User: The target is a protein described as a nonstructural protein, possibly just one domain of it, and the binder is a nanobody.

Target sequence: MIYFIYAIYDRISGTYTEPHLEYNDGCAQRWFESILNGSKFRHSDFDLIQLGEYNVNTGALVPLKQKEVIMVGADNG

Starting nanobody: EVQLVESGGGLVRAGGSLRLSCAASLRTFRFSRYPAGWFRQDPGKEREFVAAIARNGVYTSYPDSVKGRFTISKDNARNAVYLQMNNLKPEDTAVYYCAVFKWDPERDKPEWYWGQGTQVTVSS

Backbone model:
């Protein structure tokens, strides 16, 4: 079984959150929204990034050749 | 390099509707790989965010100024992105840009990549 590795990119600091495993993009998007809604920062400062894969059967951790953007943060203004 | 081409703009009376379409010139480009969005710009001002849609086509976002009136969608089978604009107002008059949000290897961060734009004019 493959989990995907996601992180939130902060455009202001240029840094990523600690990685977070999710089953698919939909689960990652729900997590992303929950983190942003709990913060005081502008949502548009952040992006949801996919970094790689994790195989729960083998323990293999495989980075993507290139990071992929899943979702842009957007303010509900 | 991919080129995004918008279509469907034009002149419409207030209260009317328009549907904008966005296509890619490059045959190998797939909208299914990227988040997409629509922006608009008045002369002399910065581009304003209008709509965004996640890579999987499910999660969308809008500013309050267009929420409930505009709908972004993507059709992966047709490899296209759309903006349905309803109940248009004179203040919606602008050049509308399709965009994709993708990794820029030179800058090592995600960036918006813009289309050429299409004019939308809403008369009172």
């Amino acid at each position: 079984m493959i989990y995907f590795i996601y992180a939130i990119y902060d455009r202001i600091s240029g840094t990523y959150t600690e990685p977070h495993l999710e089953y698919n993009d939909g689960c990652a998007q729900r997590w992303f929204e929950s983190i942003l809604n709990g913060s005081k920062f502008r949502h548009s400062d952040f992006d949801l990034i996919q970094l790689g894969e994790y195989n729960v059967n083998t323990g293999a951790l495989v980075p993507l050749k290139q990071k992929e953007v899943i979702m842009v943060g957007a303010d509900n203004g | 390099e991919v080129q995004l081409v918008e279509s469907g703009g034009g002149l419409v009376r207030a209260g009317g509707s328009l549907r904008l379409s966005c296509a890619a010139s490059l045959r190998t480009f797939r909208f299914s790989r990227y988040p997409a969005g629509w922006f608009r710009q008045d002369p002399g001002k910065e581009r304003e965010f209008v709509a965004a849609i996640a890579r999987n086509g499910v999660y969308t976002s809008y500013p309050d100024s267009v929420k409930g009136r505009f709908t972004i969608s993507k059709d992966n089978a047709r490899n296209a992105v759309y903006l349905q604009m309803n109940n248009l107002k004179p203040e919606d008059t602008a050049v509308y840009y399709c965009a994709v949000f993708k990794w820029d290897p030179e800058r090592d961060k995600p960036e918006w990549y813009w289309g050429q734009g299409t004019q939308v004019t809403v008369s009172s």

Where does the nanobody sit?

Advisor: It covers the target's strand around E68 to V72, neighboring strands bearing Y9 and D47, and a helix carrying D25, Q29 and E33. Its CDR1 meets the strand, CDR2 spans strand and helix, and CDR3 reaches toward Y9, D47, Q66 and K67. Numbering is sequential along each chain, with no antibody scheme. Every structure and binding outcome here is computed rather than measured.

User: Mutations are always in the nanobody, and each candidate is compared with the reference, the best design so far. What about A54S and Y59H in CDR2? A54 rests against target M71, and Y59 against Q29, E33 and M71.

Advisor: The candidate is predicted to bind better and becomes the reference. S54 hydrogen-bonds to target Q29 and H59 to E33, while both keep M71. The pair probably helps by giving the polar helix partners without uncovering the methionine.

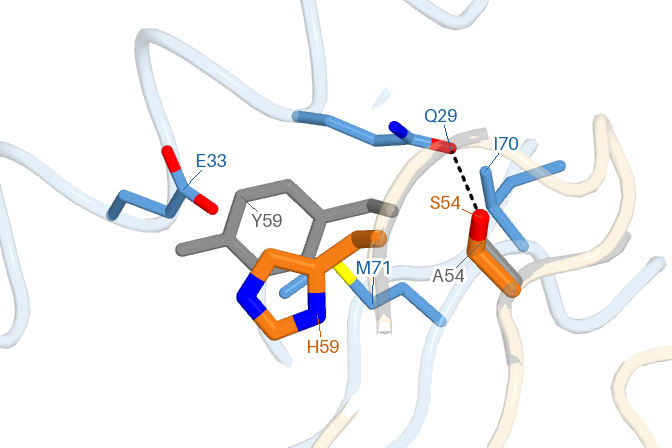
A54S and Y59H near target Q29, E33 and M71, with old side chains gray, new ones orange and target residues blue. These views use one predicted model apiece and draw its polar contacts as dashes; a bond that most other predictions lack is treated as absent in the text.

User: What about S54W, with D108G and K109S in CDR3? S54 contacts target Q29 and M71, D108 grazes Y9 and K67, and K109 leans on Y9.

Advisor: Predicted affinity falls sharply, and no reliable pose emerges. Tryptophan may be too bulky between helix and strand, though the CDR3 changes could contribute.

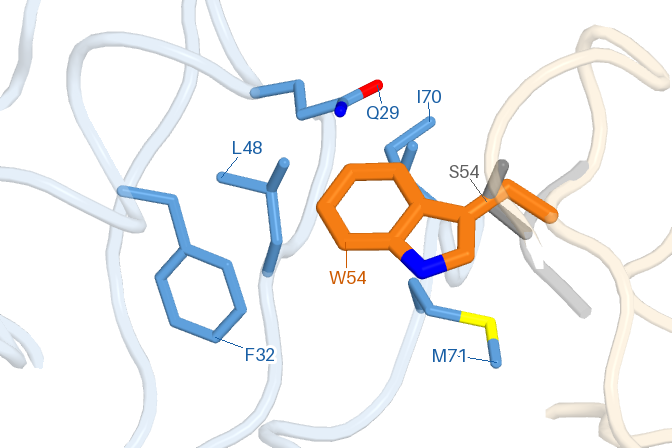
S54W beside target Q29, F32, I70 and M71.

User: And W103Y with P105E in CDR3? W103 lies against target Y16, I49, Q66 and K67, while P105 brushes Q66.

Advisor: The modelled interface deteriorates. Y103 keeps K67 and makes a backbone hydrogen bond with Q66, which E105 also touches, but Y16 and I49 are lost. That lost coverage may matter in this setting, though neither mutation is isolated.

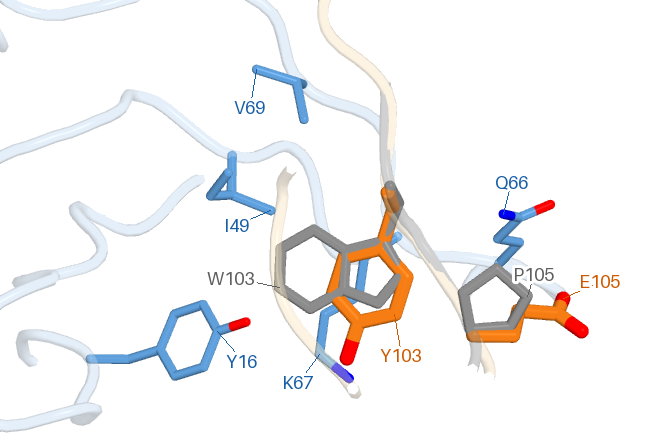
W103Y and P105E near target Y16, I49, Q66 and K67.

User: Suppose P105E comes with F101K, also in CDR3. P105 again brushes target Q66, and F101 sits against D47, V69 and V72.

Advisor: This is predicted to stabilize the complex greatly, and both mutations enter the reference. K101 forms a salt bridge with D47 and keeps both valines, while E105 hydrogen-bonds to Q66. Lysine plausibly suits this mixed patch because its carbon chain covers the valines and its charged tip pairs with the acid.

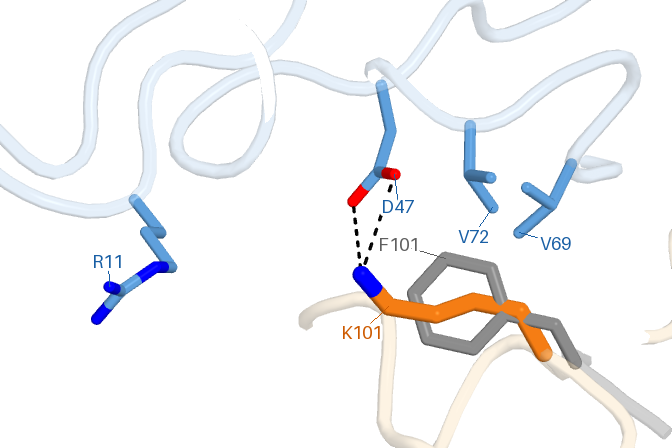
F101K among target R11, D47, V69 and V72.

User: What do N56P and S61R do, around CDR2? N56 skims target D25, G26 and Q29, and S61 skims A74.

Advisor: The calculation strongly disfavors them. P56 touches D25 and Q29, and R61 forms a salt bridge with target E33, but H59 loses its hydrogen bond to that glutamate. Arginine may compete with the histidine, and proline may strain the loop.

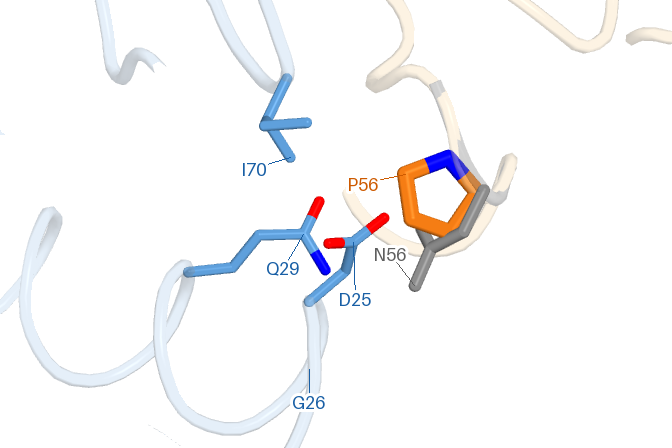
N56P beside target D25, G26 and Q29.

User: How about N56H, at that same light helix contact, with W112V in CDR3, where tryptophan covers target V72?

Advisor: The candidate is predicted to bind much worse. H56 gains a hydrogen bond to D25, but V112 has no lasting contact with the target. Losing nonpolar cover over V72 may outweigh the new bond.

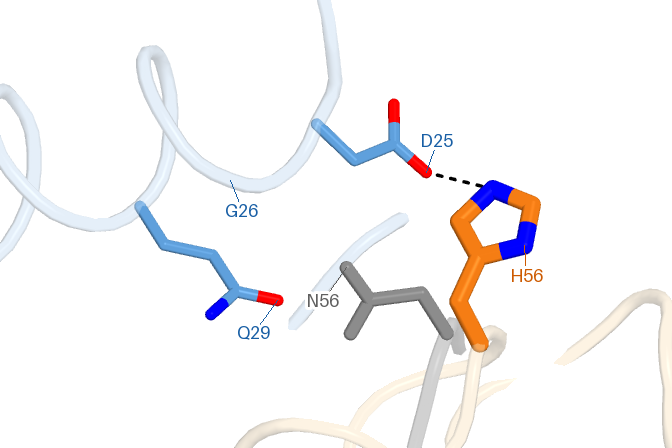
N56H near target D25, G26 and Q29.

User: Consider S54R, N56R and P110D. S54 meets target Q29 and M71, N56 grazes the helix, and P110 in CDR3 nestles against Y9, D47 and V69.

Advisor: Predicted affinity drops steeply, with no dependable placement of the nanobody. The arginines may crowd the helix, and aspartate would put a negative charge near target D47.

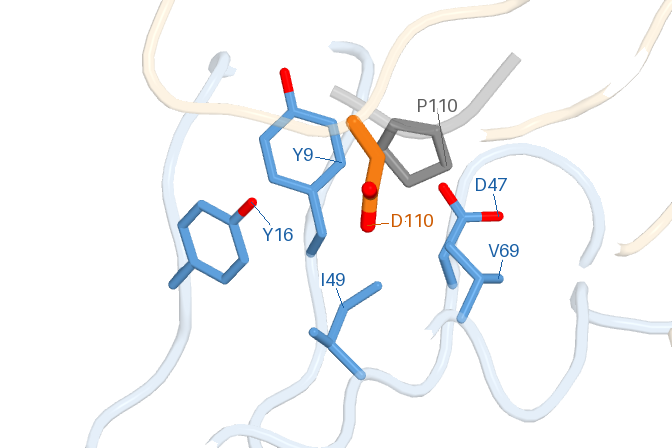
P110D near target Y9, D47, I49 and V69.

User: What about H59Y, K101R and R107E? H59 contacts target E33 and M71, K101 meets D47 and the valines, and R107 in CDR3 has no regular partner.

Advisor: Predicted affinity is essentially unchanged, so the reference stays. Y59 trades the E33 hydrogen bond for contact with Q29, and E107 remains unengaged. R101 keeps the salt bridge and valines, although it approaches the like charge of target R11. Either basic residue appears workable here.

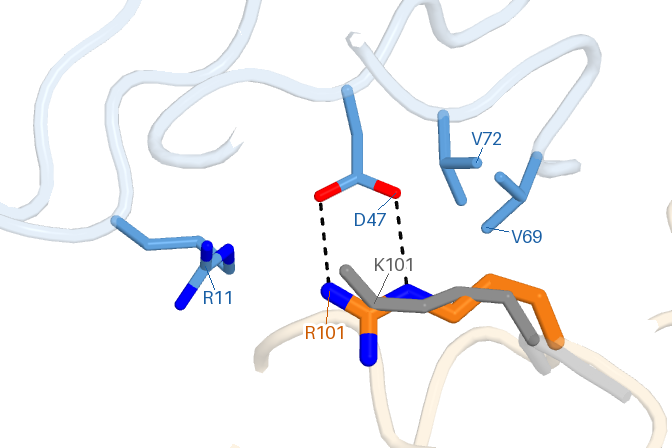
K101R among target R11, D47, V69 and V72.

User: And P35L with P110V? P35 in CDR1 lies along target V69 to V72, and P110 against Y9, D47 and V69.

Advisor: They are predicted to destabilize the complex severely, and the pose becomes uncertain. Both replacements are nonpolar, so the prolines may contribute a compact fit or loop shape that hydrophobicity cannot supply.

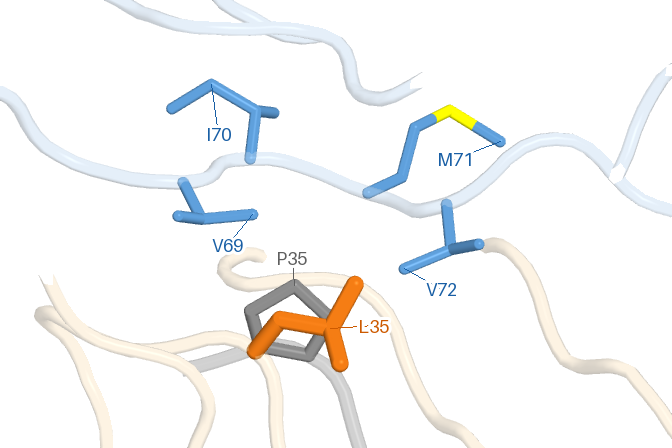
P35L along target V69, I70, M71 and V72.

User: What if those prolines, with the same contacts, undergo P35V and P110R instead?

Advisor: This candidate is also predicted to bind far worse, with no trustworthy pose. Arginine could in principle pair with target D47, but may be too long for this space. Valine's share is unclear.

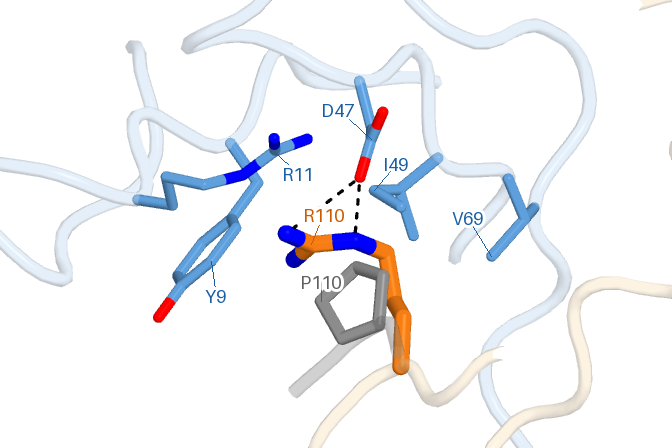
P110R near target Y9, R11, D47 and V69.

User: Take S54L and S61G. S54 touches target Q29 and M71, and S61 only just reaches A74.

Advisor: The modelled interface deteriorates badly, leaving no credible arrangement. Leucine adds bulk and cannot hydrogen-bond to Q29, which fits a preference for small residues at 54. Glycine might also loosen the backbone.

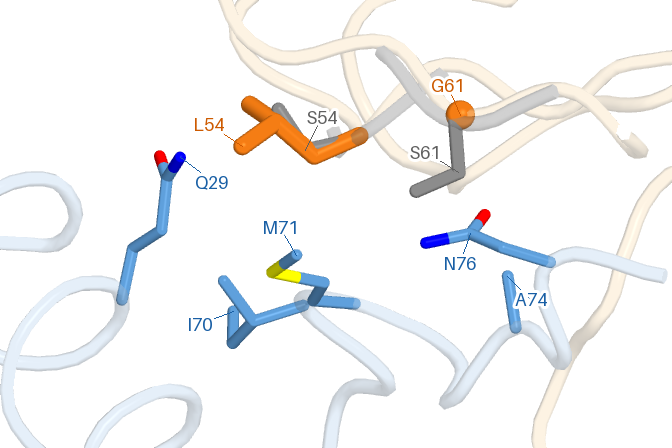
S54L and S61G near target Q29, M71, A74 and N76.

User: What about R33H, A52F and S61R? R33 in CDR1 forms a salt bridge with target E68, A52 in CDR2 brushes V72, and S61 brushes A74.

Advisor: The calculation disfavors them heavily. H33 loses the salt bridge. F52 reaches M71 and V72, and R61 hydrogen-bonds to the V72 backbone, but nanobody P35 loses M71 and V72, and framework F49 loses A74. The added bulk seems to displace existing contacts.

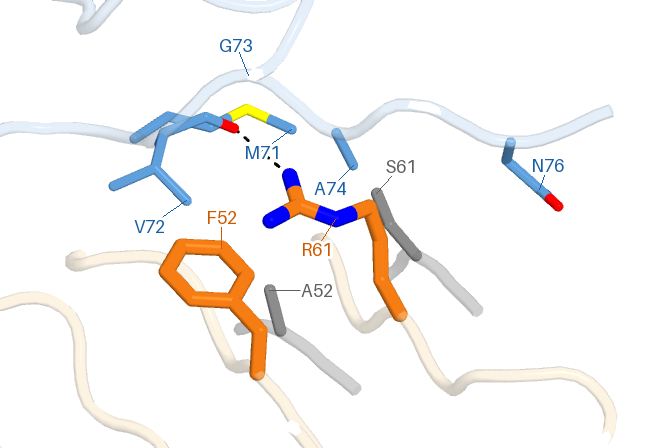
A52F and S61R beside target M71, V72 and A74.

User: How do V58Q, W103Y and K109R fare? V58 in CDR2 grazes target Q29, W103 meets Y16, I49, Q66 and K67, and K109 leans on Y9.

Advisor: Predicted affinity rises, and all three join the reference. Q58 lightly touches G26 and Q29, Y103 keeps only Q66 and K67, and R109 stays on Y9. Arginine's flat tip may suit that aromatic ring, but the contacts do not clearly explain the gain. W103Y appeared in a disfavored candidate earlier, so its effect may depend on its companions.

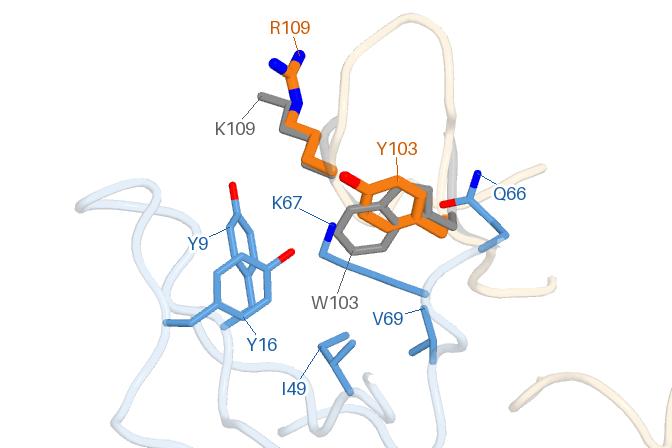
W103Y and K109R near target Y9, Y16, Q66 and K67.

User: Consider Y34H, Y103D and P110L. Y34 in CDR1 skims target V69, Y103 rests on Q66 and K67, and P110 on Y9, D47 and V69.

Advisor: The candidate is predicted to bind worse. H34 still skims V69, and D103 gains a salt bridge with K67. However, L110 exchanges V69 for I49, K101 loses V69, R109 loses Y9, and the bond from E105 to Q66 disappears. CDR3 appears to settle less snugly.

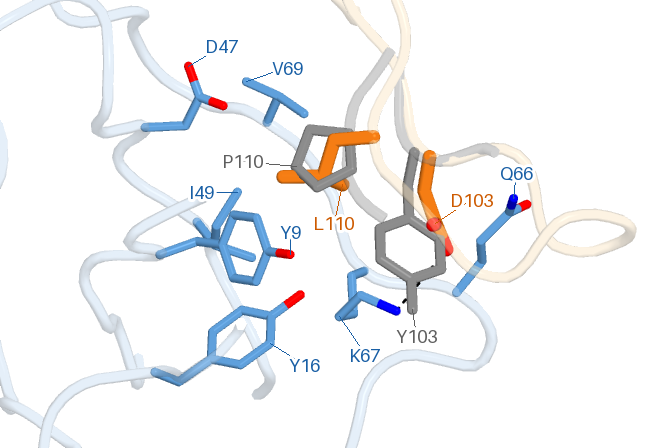
Y103D and P110L near target Y9, I49, K67 and V69.

User: And S54N with W112F? S54 contacts target Q29 and M71, and W112 covers V72.

Advisor: The modelled interface deteriorates. Both replacements keep those contacts, but nanobody N56 loses a hydrogen bond that it makes to Q29 in the reference. The larger N54 may disturb its neighbor, or phenylalanine may cover V72 less fully.

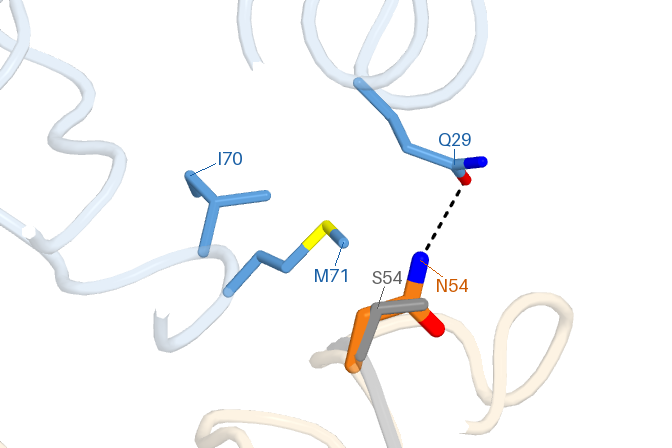
S54N beside target Q29, I70 and M71.

User: What about R55F and P110V? R55 in CDR2 forms salt bridges with target D25 and E68, hydrogen-bonds to Q50, and pairs backbone to backbone with I70. P110 contacts Y9, D47 and V69.

Advisor: Predicted affinity plunges, and no convincing pose remains. Phenylalanine cannot replace arginine's charged network, a likely cause, although P110V also appeared in another candidate that lost its pose.

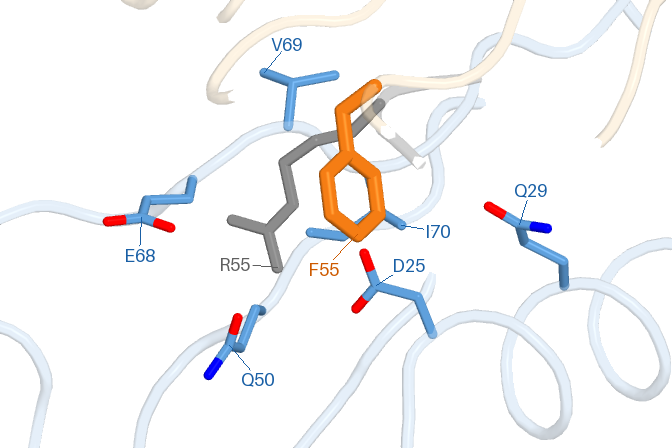
R55F, overlaid on the reference pose, near target D25, Q50, E68 and I70.

User: Suppose P35V comes with K101E. P35 lies along target V69 to M71, and K101 meets D47, V69 and V72.

Advisor: The pair is predicted to destabilize the complex. V35 preserves the strand contacts. E101 finds a salt bridge with target R11, but sits near the like-charged D47 and loses V72. The hydrogen bonds from S54 to Q29 and R55 to Q50 also vanish. Pairing with D47 seems preferable to pairing with R11.

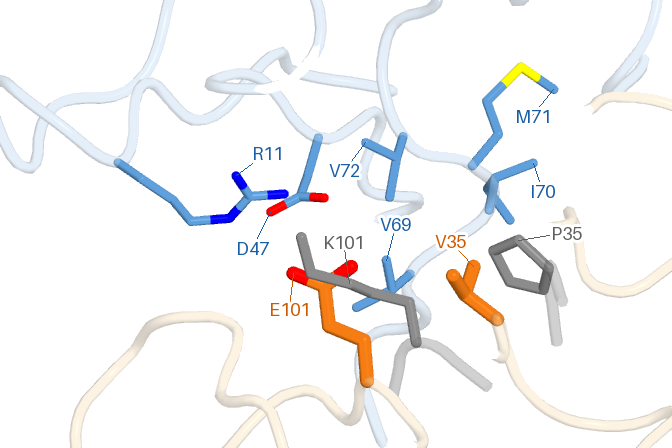
P35V and K101E near target R11, D47, V69 and V72.

User: And Y103D with W112M? Y103 rests on target Q66 and K67, and W112 on V72.

Advisor: The calculation disfavors this candidate. D103 hydrogen-bonds to Q66, and both it and nanobody D108 form salt bridges with K67. Yet M112 makes no stable contact, K101 loses V69, and E105 loses its bond to Q66. The new polar contacts apparently fail to repay those losses.

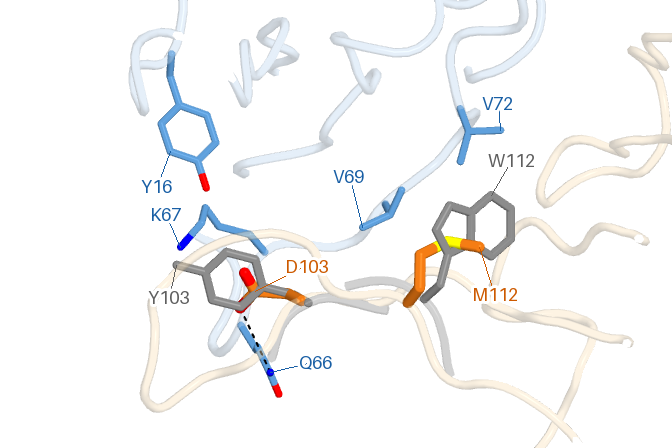
Y103D and W112M near target Q66, K67, V69 and V72.

User: Which design is best overall?

Advisor: The reference carrying A54S, V58Q, Y59H, F101K, W103Y, P105E and K109R. It is predicted to bind far better than the start, and its interface is confidently modelled.

Final nanobody: EVQLVESGGGLVRAGGSLRLSCAASLRTFRFSRYPAGWFRQDPGKEREFVAAISRNGQHTSYPDSVKGRFTISKDNARNAVYLQMNNLKPEDTAVYYCAVKKYDEERDRPEWYWGQGTQVTVSS

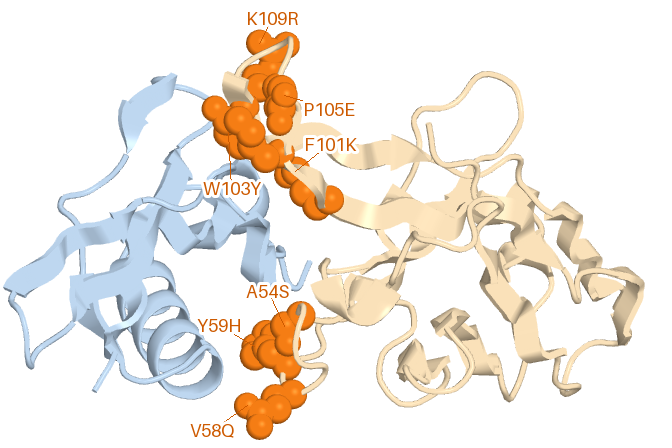
The whole final complex, with the target pale blue, the nanobody pale orange and side chains that differ from the start as orange spheres.

User: What does this target want from a binder?

Advisor: The predictions favor close nonpolar contact along its V69 to V72 strand, with basic residues meeting the surrounding acids. On the nanobody, that means R55 for target D25 and E68, R33 for E68, and lysine or arginine at 101 for D47. They favor compact prolines at 35 and 110 and tryptophan at 112 over V72. Facing the helix, they favor a small residue such as serine at 54 and asparagine at 56, with histidine or tyrosine at 59. An aromatic at 103 and E105 serve the target's Q66 and K67, while R109 lies against Y9.

Mutations come in groups, so individual roles remain inferences. Still, the predictions argue against bulk at 52, 54 or 61, acids at 101 or 103, and replacing R55, P110 or W112. They also warn against gaining a salt bridge at the expense of contacts already in place.